Mutating a minibinder against a gammaproteobacterial DNA-binding protein

The target was a DNA-binding protein from Gammaproteobacteria, or possibly one domain of it: MELIEDRAKLLIKKAGIDNLARSSKIGNSRWKAVLYKGVRMSTNELEVVKKLYPQYSLWLICGDIAPETGQTSPQYDEVNSKLDSHAEG

The starting design was a minibinder of 90 residues: DSDSEEERRERRKALIELALKFITFVYDRADLSLEVIEKFGALMSEFRSDPSAASSAYESAMQLLQKNLEGEDLEKAEELLRAILKAASA

The site on the target included a nonpolar stretch formed by Leu3, Ile4, Leu46, Leu58 and Ile61, along with charged residues such as Glu47, Lys50, Asp64 and Glu68. The binder lay against it with its first two helices. All structures and binding outcomes described here were predicted by computer, not measured. Each trial was compared with its parent, the best design up to that point.

Trial 1 changed binder Glu38 and Met44 both to Leu, and the variant ranked worse. In the parent, Glu38 on the second helix rested against target Leu3 and Ile4 and hydrogen bonded to the Ile4 backbone, while Met44 grazed target Cys62. A leucine side chain cannot make that bond, which may explain the loss, but the variant could not be placed reliably on the target.

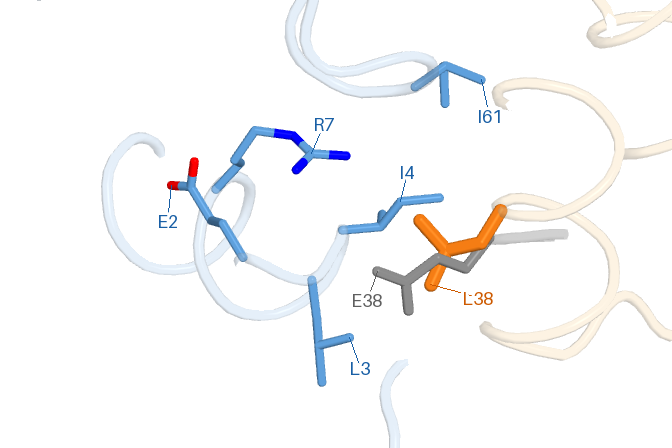
Binder Glu38 (gray) to Leu (orange), overlaid on the parent's pose, with target Glu2, Leu3, Ile4, Arg7 and Ile61 in blue. Dashes in these pictures mark polar contacts in a single prediction; the text goes by what most predictions agree on, which may be fewer bonds.

Trial 2, binder Asp3 to Leu, left the ranking about the same. This loop position near the start of the chain made no lasting contact with the target as either residue, so removing its charge apparently mattered little.

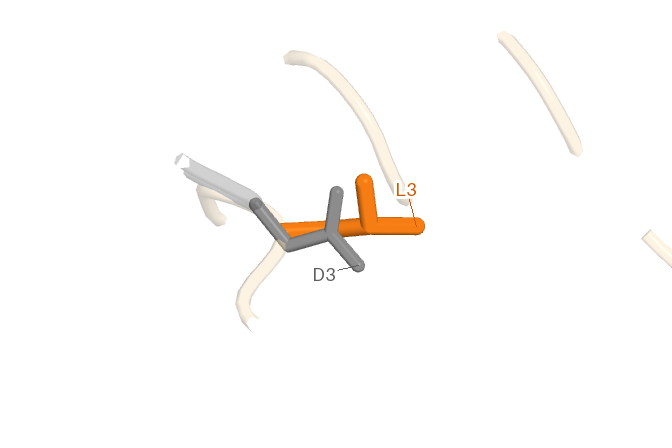
Binder Asp3 to Leu, with the parent overlaid on the new pose and no target residue near enough to show.

Trial 3 made four mutations in the binder's first helix: Arg12 to Tyr, Leu20 to Tyr, Ile23 to Arg and Thr24 to Tyr. Predicted binding was weaker. Arg12 had formed a salt bridge with target Glu68, Leu20 had touched target Ser57, Ile23 had leaned on target Ile61, and Thr24 had just reached target Lys50. Losing the bridge or pushing a charge against nonpolar Ile61 could each be costly, but the modelled complex was too uncertain to tell.

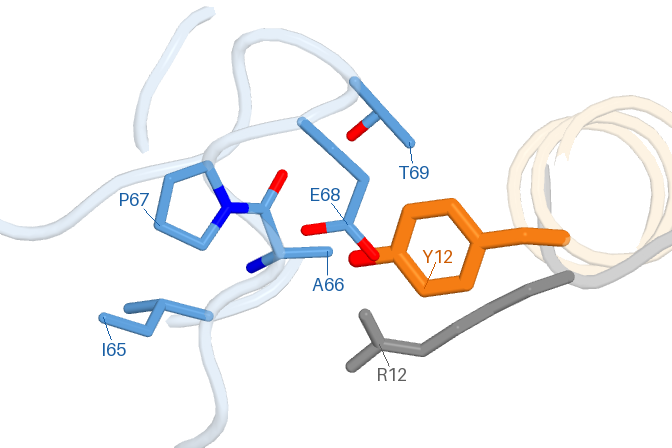
Binder Arg12 to Tyr, overlaid on the parent's pose beside target Ile65 through Thr69.

In trial 4, binder Ala53 to Lys was computed to be roughly neutral. Neither side chain engaged the target from this spot on the third helix. Contacts appeared elsewhere, with target Ser42 and Thr43, without shifting the ranking, and the mutation was not kept.

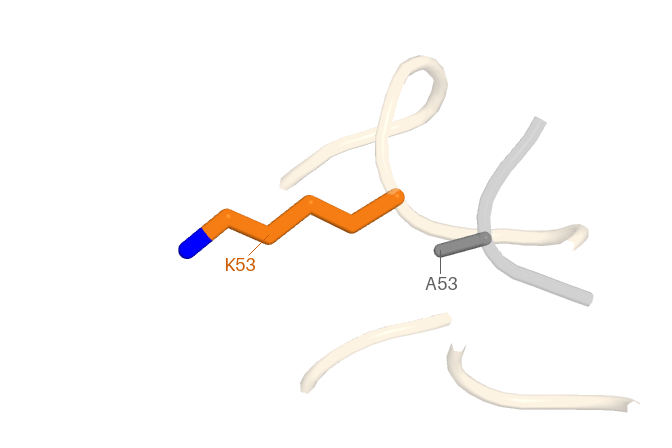
Binder Ala53 to Lys, with no target residue close enough to be drawn.

Trial 5 paired binder Asp28 to Glu with Ile37 to His and ranked about level with the parent, which was retained. Position 28 stayed negative beside target Glu47, so any repulsion presumably remained. His37 met target Thr43, whereas isoleucine had met Ile4 and Leu46, an exchange of partners with no evident net benefit.

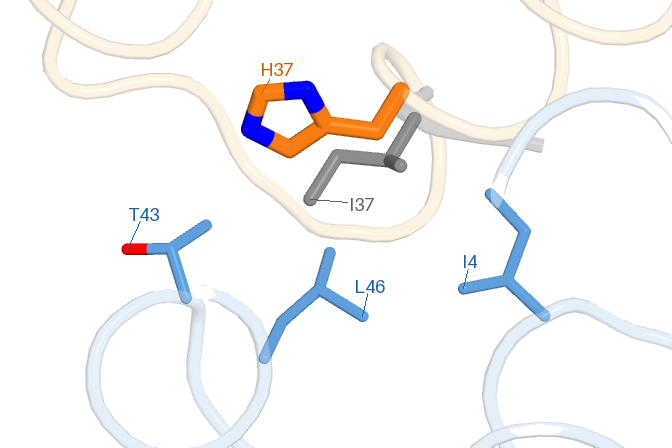
Binder Ile37 to His among target Ile4, Thr43 and Leu46.

With binder Arg9 to Lys and Glu38 to Tyr, trial 6 ranked lower. Arg9 had only brushed target Glu68, and lysine preserved its charge. Suspicion therefore fell on position 38, where a bulky ring might not reproduce the bond to the backbone of target Ile4, although there was no dependable structure to confirm this.

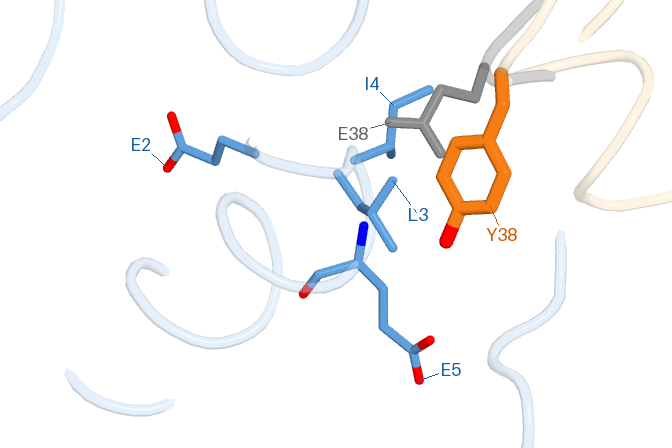
Binder Glu38 to Tyr, overlaid on the parent's pose next to target Glu2 through Glu5.

Trial 7 changed only binder Glu38 to Val, which was computed to be unfavorable. This mutation alone was enough to leave the binder's placement uncertain. Valine is short and nonpolar, so it probably lacked the reach to cover target Leu3 and Ile4 as well as an oxygen to accept the backbone hydrogen bond.

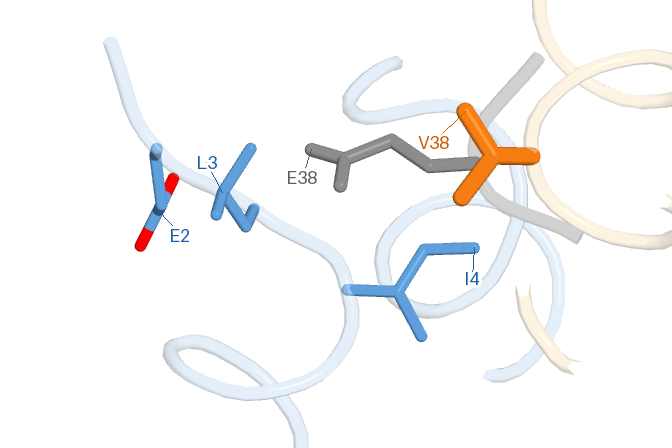
Binder Glu38 to Val beside target Glu2, Leu3 and Ile4.

Trial 8 combined binder Ile23 to Phe with Glu38 to Ile and ranked worse. Again no trustworthy bound arrangement emerged. Phenylalanine may have crowded target Ile61, but losing the hydrogen bond acceptor at position 38 offered an explanation consistent with the earlier trials. The starting design remained the parent.

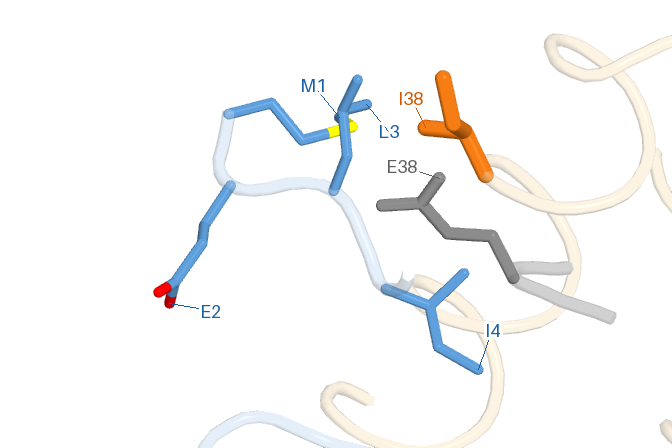
Binder Glu38 to Ile beside target Met1 through Ile4.

Trial 9 changed binder Lys13 to Ile and Tyr27 to Val, and the design ranked far better. Ile13 kept the contact with target Thr69 and added Glu68. Tyr27 had lain against target Thr43, Leu46 and Ile61, while the smaller valine sat against Leu46, Glu47 and Lys50. Binder Ile37 also reached target Ile61, although binder Ile16 left Leu58. Removing the large ring may have let the helices settle more snugly, but neither mutation was tested alone. Both were carried forward.

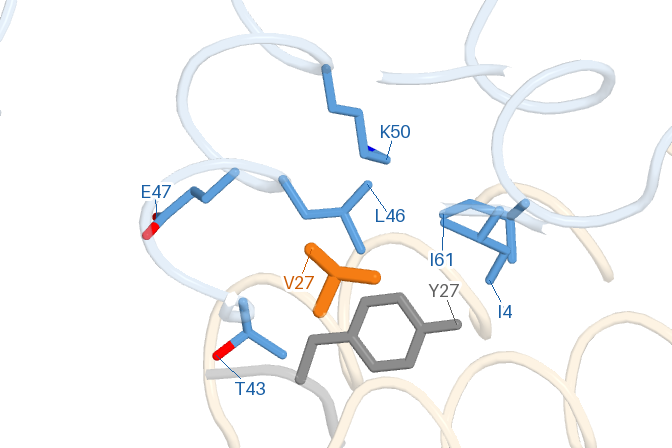
Binder Tyr27 to Val with target Ile4, Thr43, Leu46, Glu47, Lys50 and Ile61.

Trial 10 introduced Ala14 to Gln, Thr24 to Asp, Leu34 to Val and Glu38 to Gln into the binder. Predicted binding was stronger, and all four were kept. At position 24, a hydrogen bond to target Lys50 became a salt bridge. Position 34 moved from target Met41 and Leu46 to Ser42 and Thr43, while position 14 stayed out of the interface.

Gln38 preserved glutamate's contacts and added a hydrogen bond to the backbone of target Glu2, plausibly because an amide can donate as well as accept. Binder Ile16 and Ile23 also gained packing against target Leu58, and Ile23 against Lys50. Any of these changes could have contributed.

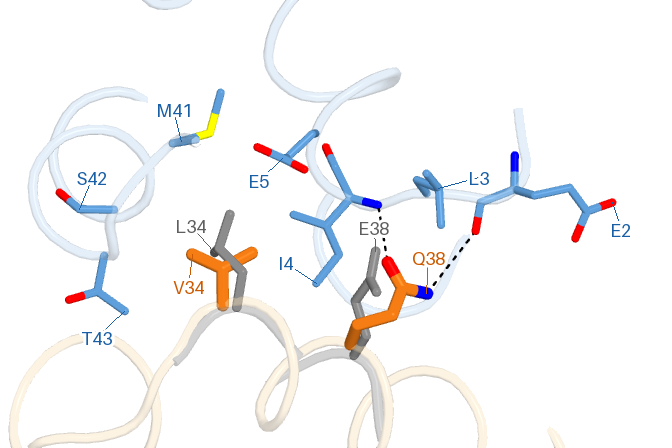
Binder Leu34 to Val and Glu38 to Gln, with target Glu2 through Glu5 and Met41 through Thr43.

Binder Ile13 to Phe and Gly41 to Trp, in trial 11, ranked lower. Phe13 touched target Thr69 just as isoleucine had. Trp41 pressed on target Ile61 and Cys62, which glycine had scarcely reached, but its neighbors on the second helix let go: Ile37 lost target Ile61, Met44 lost Cys62, and Ser45 lost its hydrogen bond to Asp64. The large indole may have acted as a wedge.

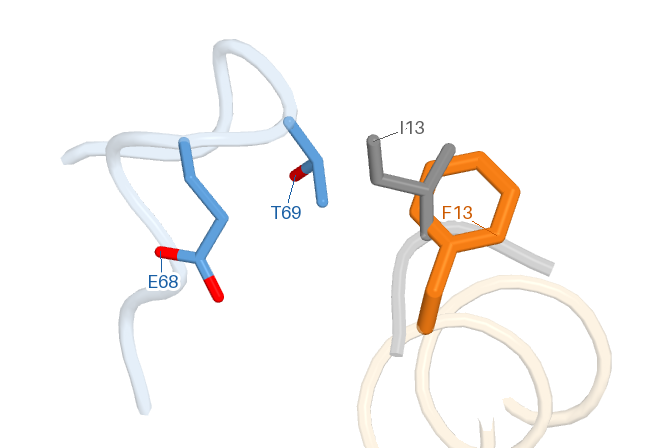
Binder Ile13 to Phe next to target Glu68 and Thr69.

Trial 12 changed binder Ile23 to Met and Asp24 to Trp, a pair computed to be unfavorable. Met23 kept target Ile61 but gave up Lys50 and Leu58. Trp24 spread over a broad patch that included target Leu46, Ser57 and Leu60, yet the salt bridges from binder Asp24 and Asp28 to target Lys50 both vanished. The wider coverage apparently did not repay the lost charge pairing and packing.

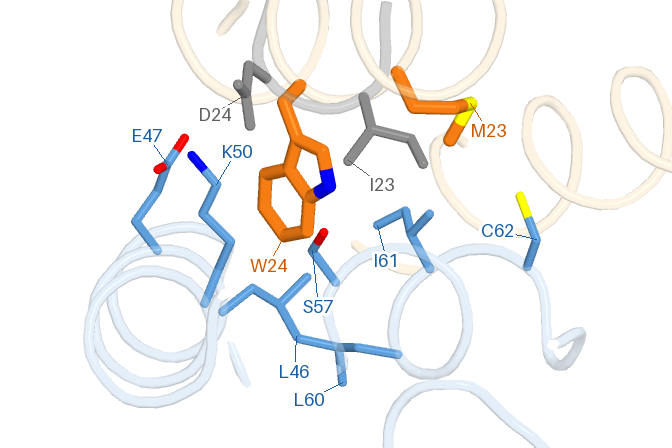
Binder Asp24 to Trp and Ile23 to Met, with target residues including Leu46, Lys50, Ser57 and Ile61.

In trial 13, binder Arg48 to Ile ranked higher and gave the next parent. The arginine, salt bridged to target Asp64 in the starting design, by now only skimmed Asp64, Ile65 and Ala66. Isoleucine instead settled against target Leu58, and binder Ile23 gained Cys62. A compact nonpolar side chain probably suited that leucine better than a loosely held charge did, even though binder Asp28 lost its bridge to target Lys50.

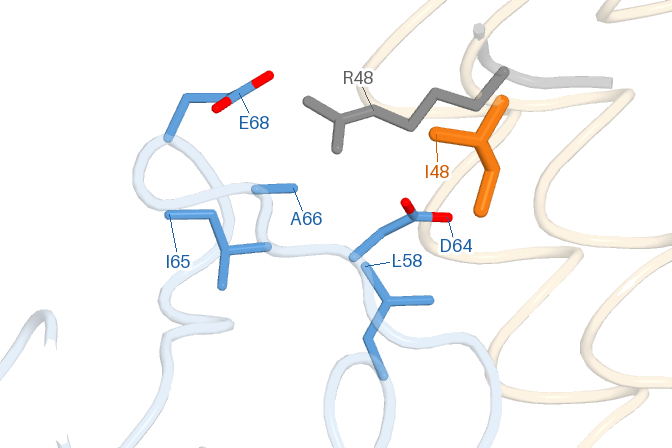
Binder Arg48 to Ile with target Leu58, Asp64, Ile65, Ala66 and Glu68.

Trial 14 changed binder Ile16 to Leu, Leu32 to Phe, Gln38 to Met and Ser45 to Asp. Predicted binding was much weaker. Met38 no longer held target Leu3 or Ile4, and binder Ile37 lost Ile4 too. Asp45 put a negative charge against target Asp64, where serine had made a hydrogen bond. Leu16 traded target Leu58 for Glu68, while loop position 32 remained at the fringe of target Thr43. The lost backbone bond and the charge repulsion were the likeliest causes, though neither was isolated.

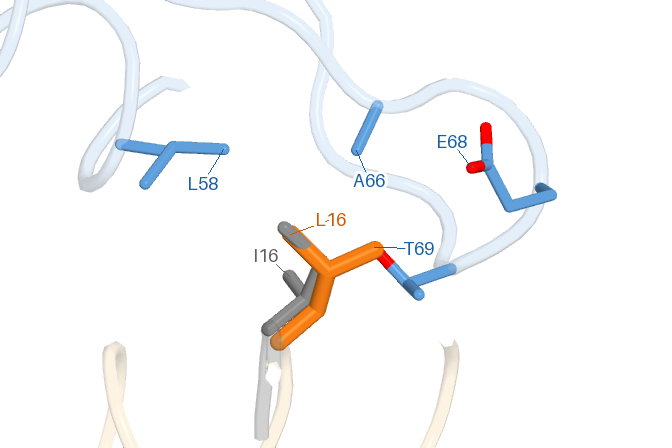
Binder Ile16 to Leu among target Leu58, Ala66, Glu68 and Thr69.

Trial 15, binder Val34 to Tyr, ranked far lower. Valine had nestled among target Ile4, Met41, Ser42 and Thr43. Tyrosine kept Ile4 and Thr43 and reached Glu5, hydrogen bonding to its backbone, but left Met41 and Ser42, while binder Ile37 came away from target Ile4. The ring was probably too large for this spot, whatever the new bond offered.

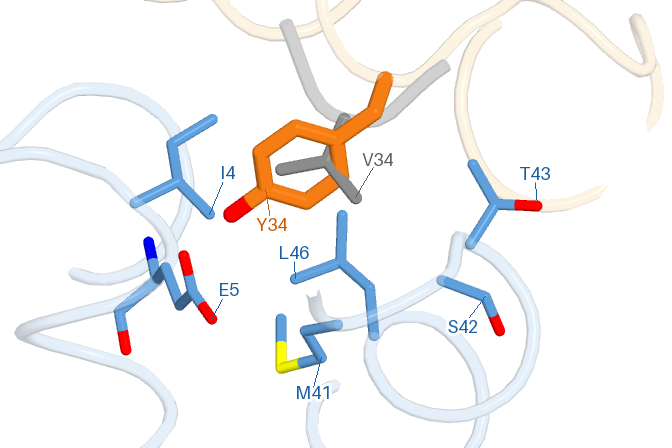
Binder Val34 to Tyr with target Ile4, Glu5, Met41, Ser42, Thr43 and Leu46.

Trial 16 combined binder Arg29 to Glu with Ser49 to Asn; the pair was computed to be favorable and was kept. Ser49 had hardly reached target Asp64, whereas the longer asparagine hydrogen bonded to it. Glu29 dropped arginine's glancing contact with target Thr43, and neighboring Asp28 regained its salt bridge to target Lys50, while binder Val34 lost target Met41. Either the new bond or the restored bridge might explain the gain.

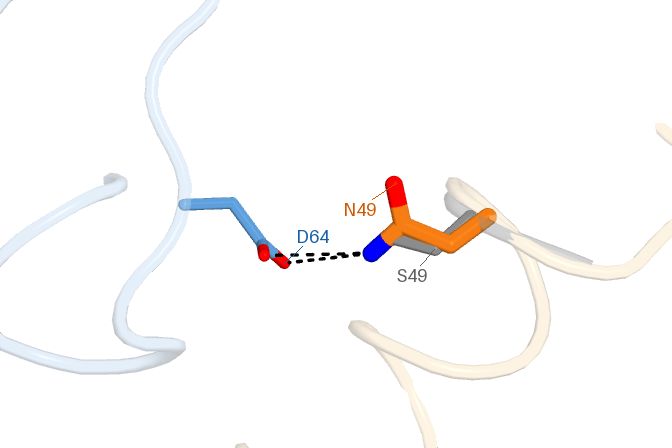
Binder Ser49 to Asn beside target Asp64.

The design from trial 16 was the best overall, ranking far better than the start with a confidently predicted interface. It carried Lys13 to Ile, Ala14 to Gln, Thr24 to Asp, Tyr27 to Val, Arg29 to Glu, Leu34 to Val, Glu38 to Gln, Arg48 to Ile and Ser49 to Asn.

Its sequence was: DSDSEEERRERRIQLIELALKFIDFVVDEADLSVEVIQKFGALMSEFINDPSAASSAYESAMQLLQKNLEGEDLEKAEELLRAILKAASA

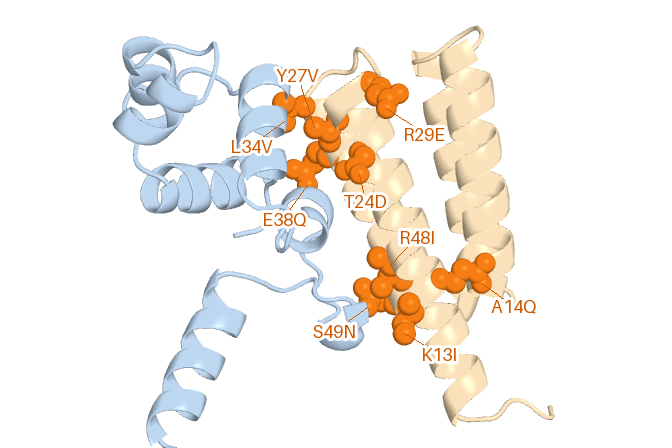
The whole final complex, with the target pale blue, the binder pale orange and the side chains that differ from the start as orange spheres.

Against this target, the predictions favored a core of aliphatic binder side chains. Ile16, Leu20, Ile23, Val27 and Ile37 covered target Leu46, Leu58 and Ile61, with Ile13 against target Glu68 and Thr69, and Val34 against target Ser42 and Thr43. Isoleucine was also preferred to arginine at binder position 48, although its contact with target Leu58 was not evident in the final complex.

Around that core, they favored matched polar partners: binder Arg12 for target Glu68, Asp24 and Asp28 for target Lys50, Glu35 for target Arg40, and the neutral donors Ser45 and Asn49 for target Asp64. Binder position 38 did best with Gln or Glu, able to lie along target Leu3 and hydrogen bond to the Ile4 backbone.

The clearest things to avoid in the binder, each tested alone, were Val at 38 and Tyr at 34. Combined mutations also argued, less directly, against other nonpolar or aromatic residues at 38, an acid at 45, replacing Ile23, and large rings at 24, 27 or 41.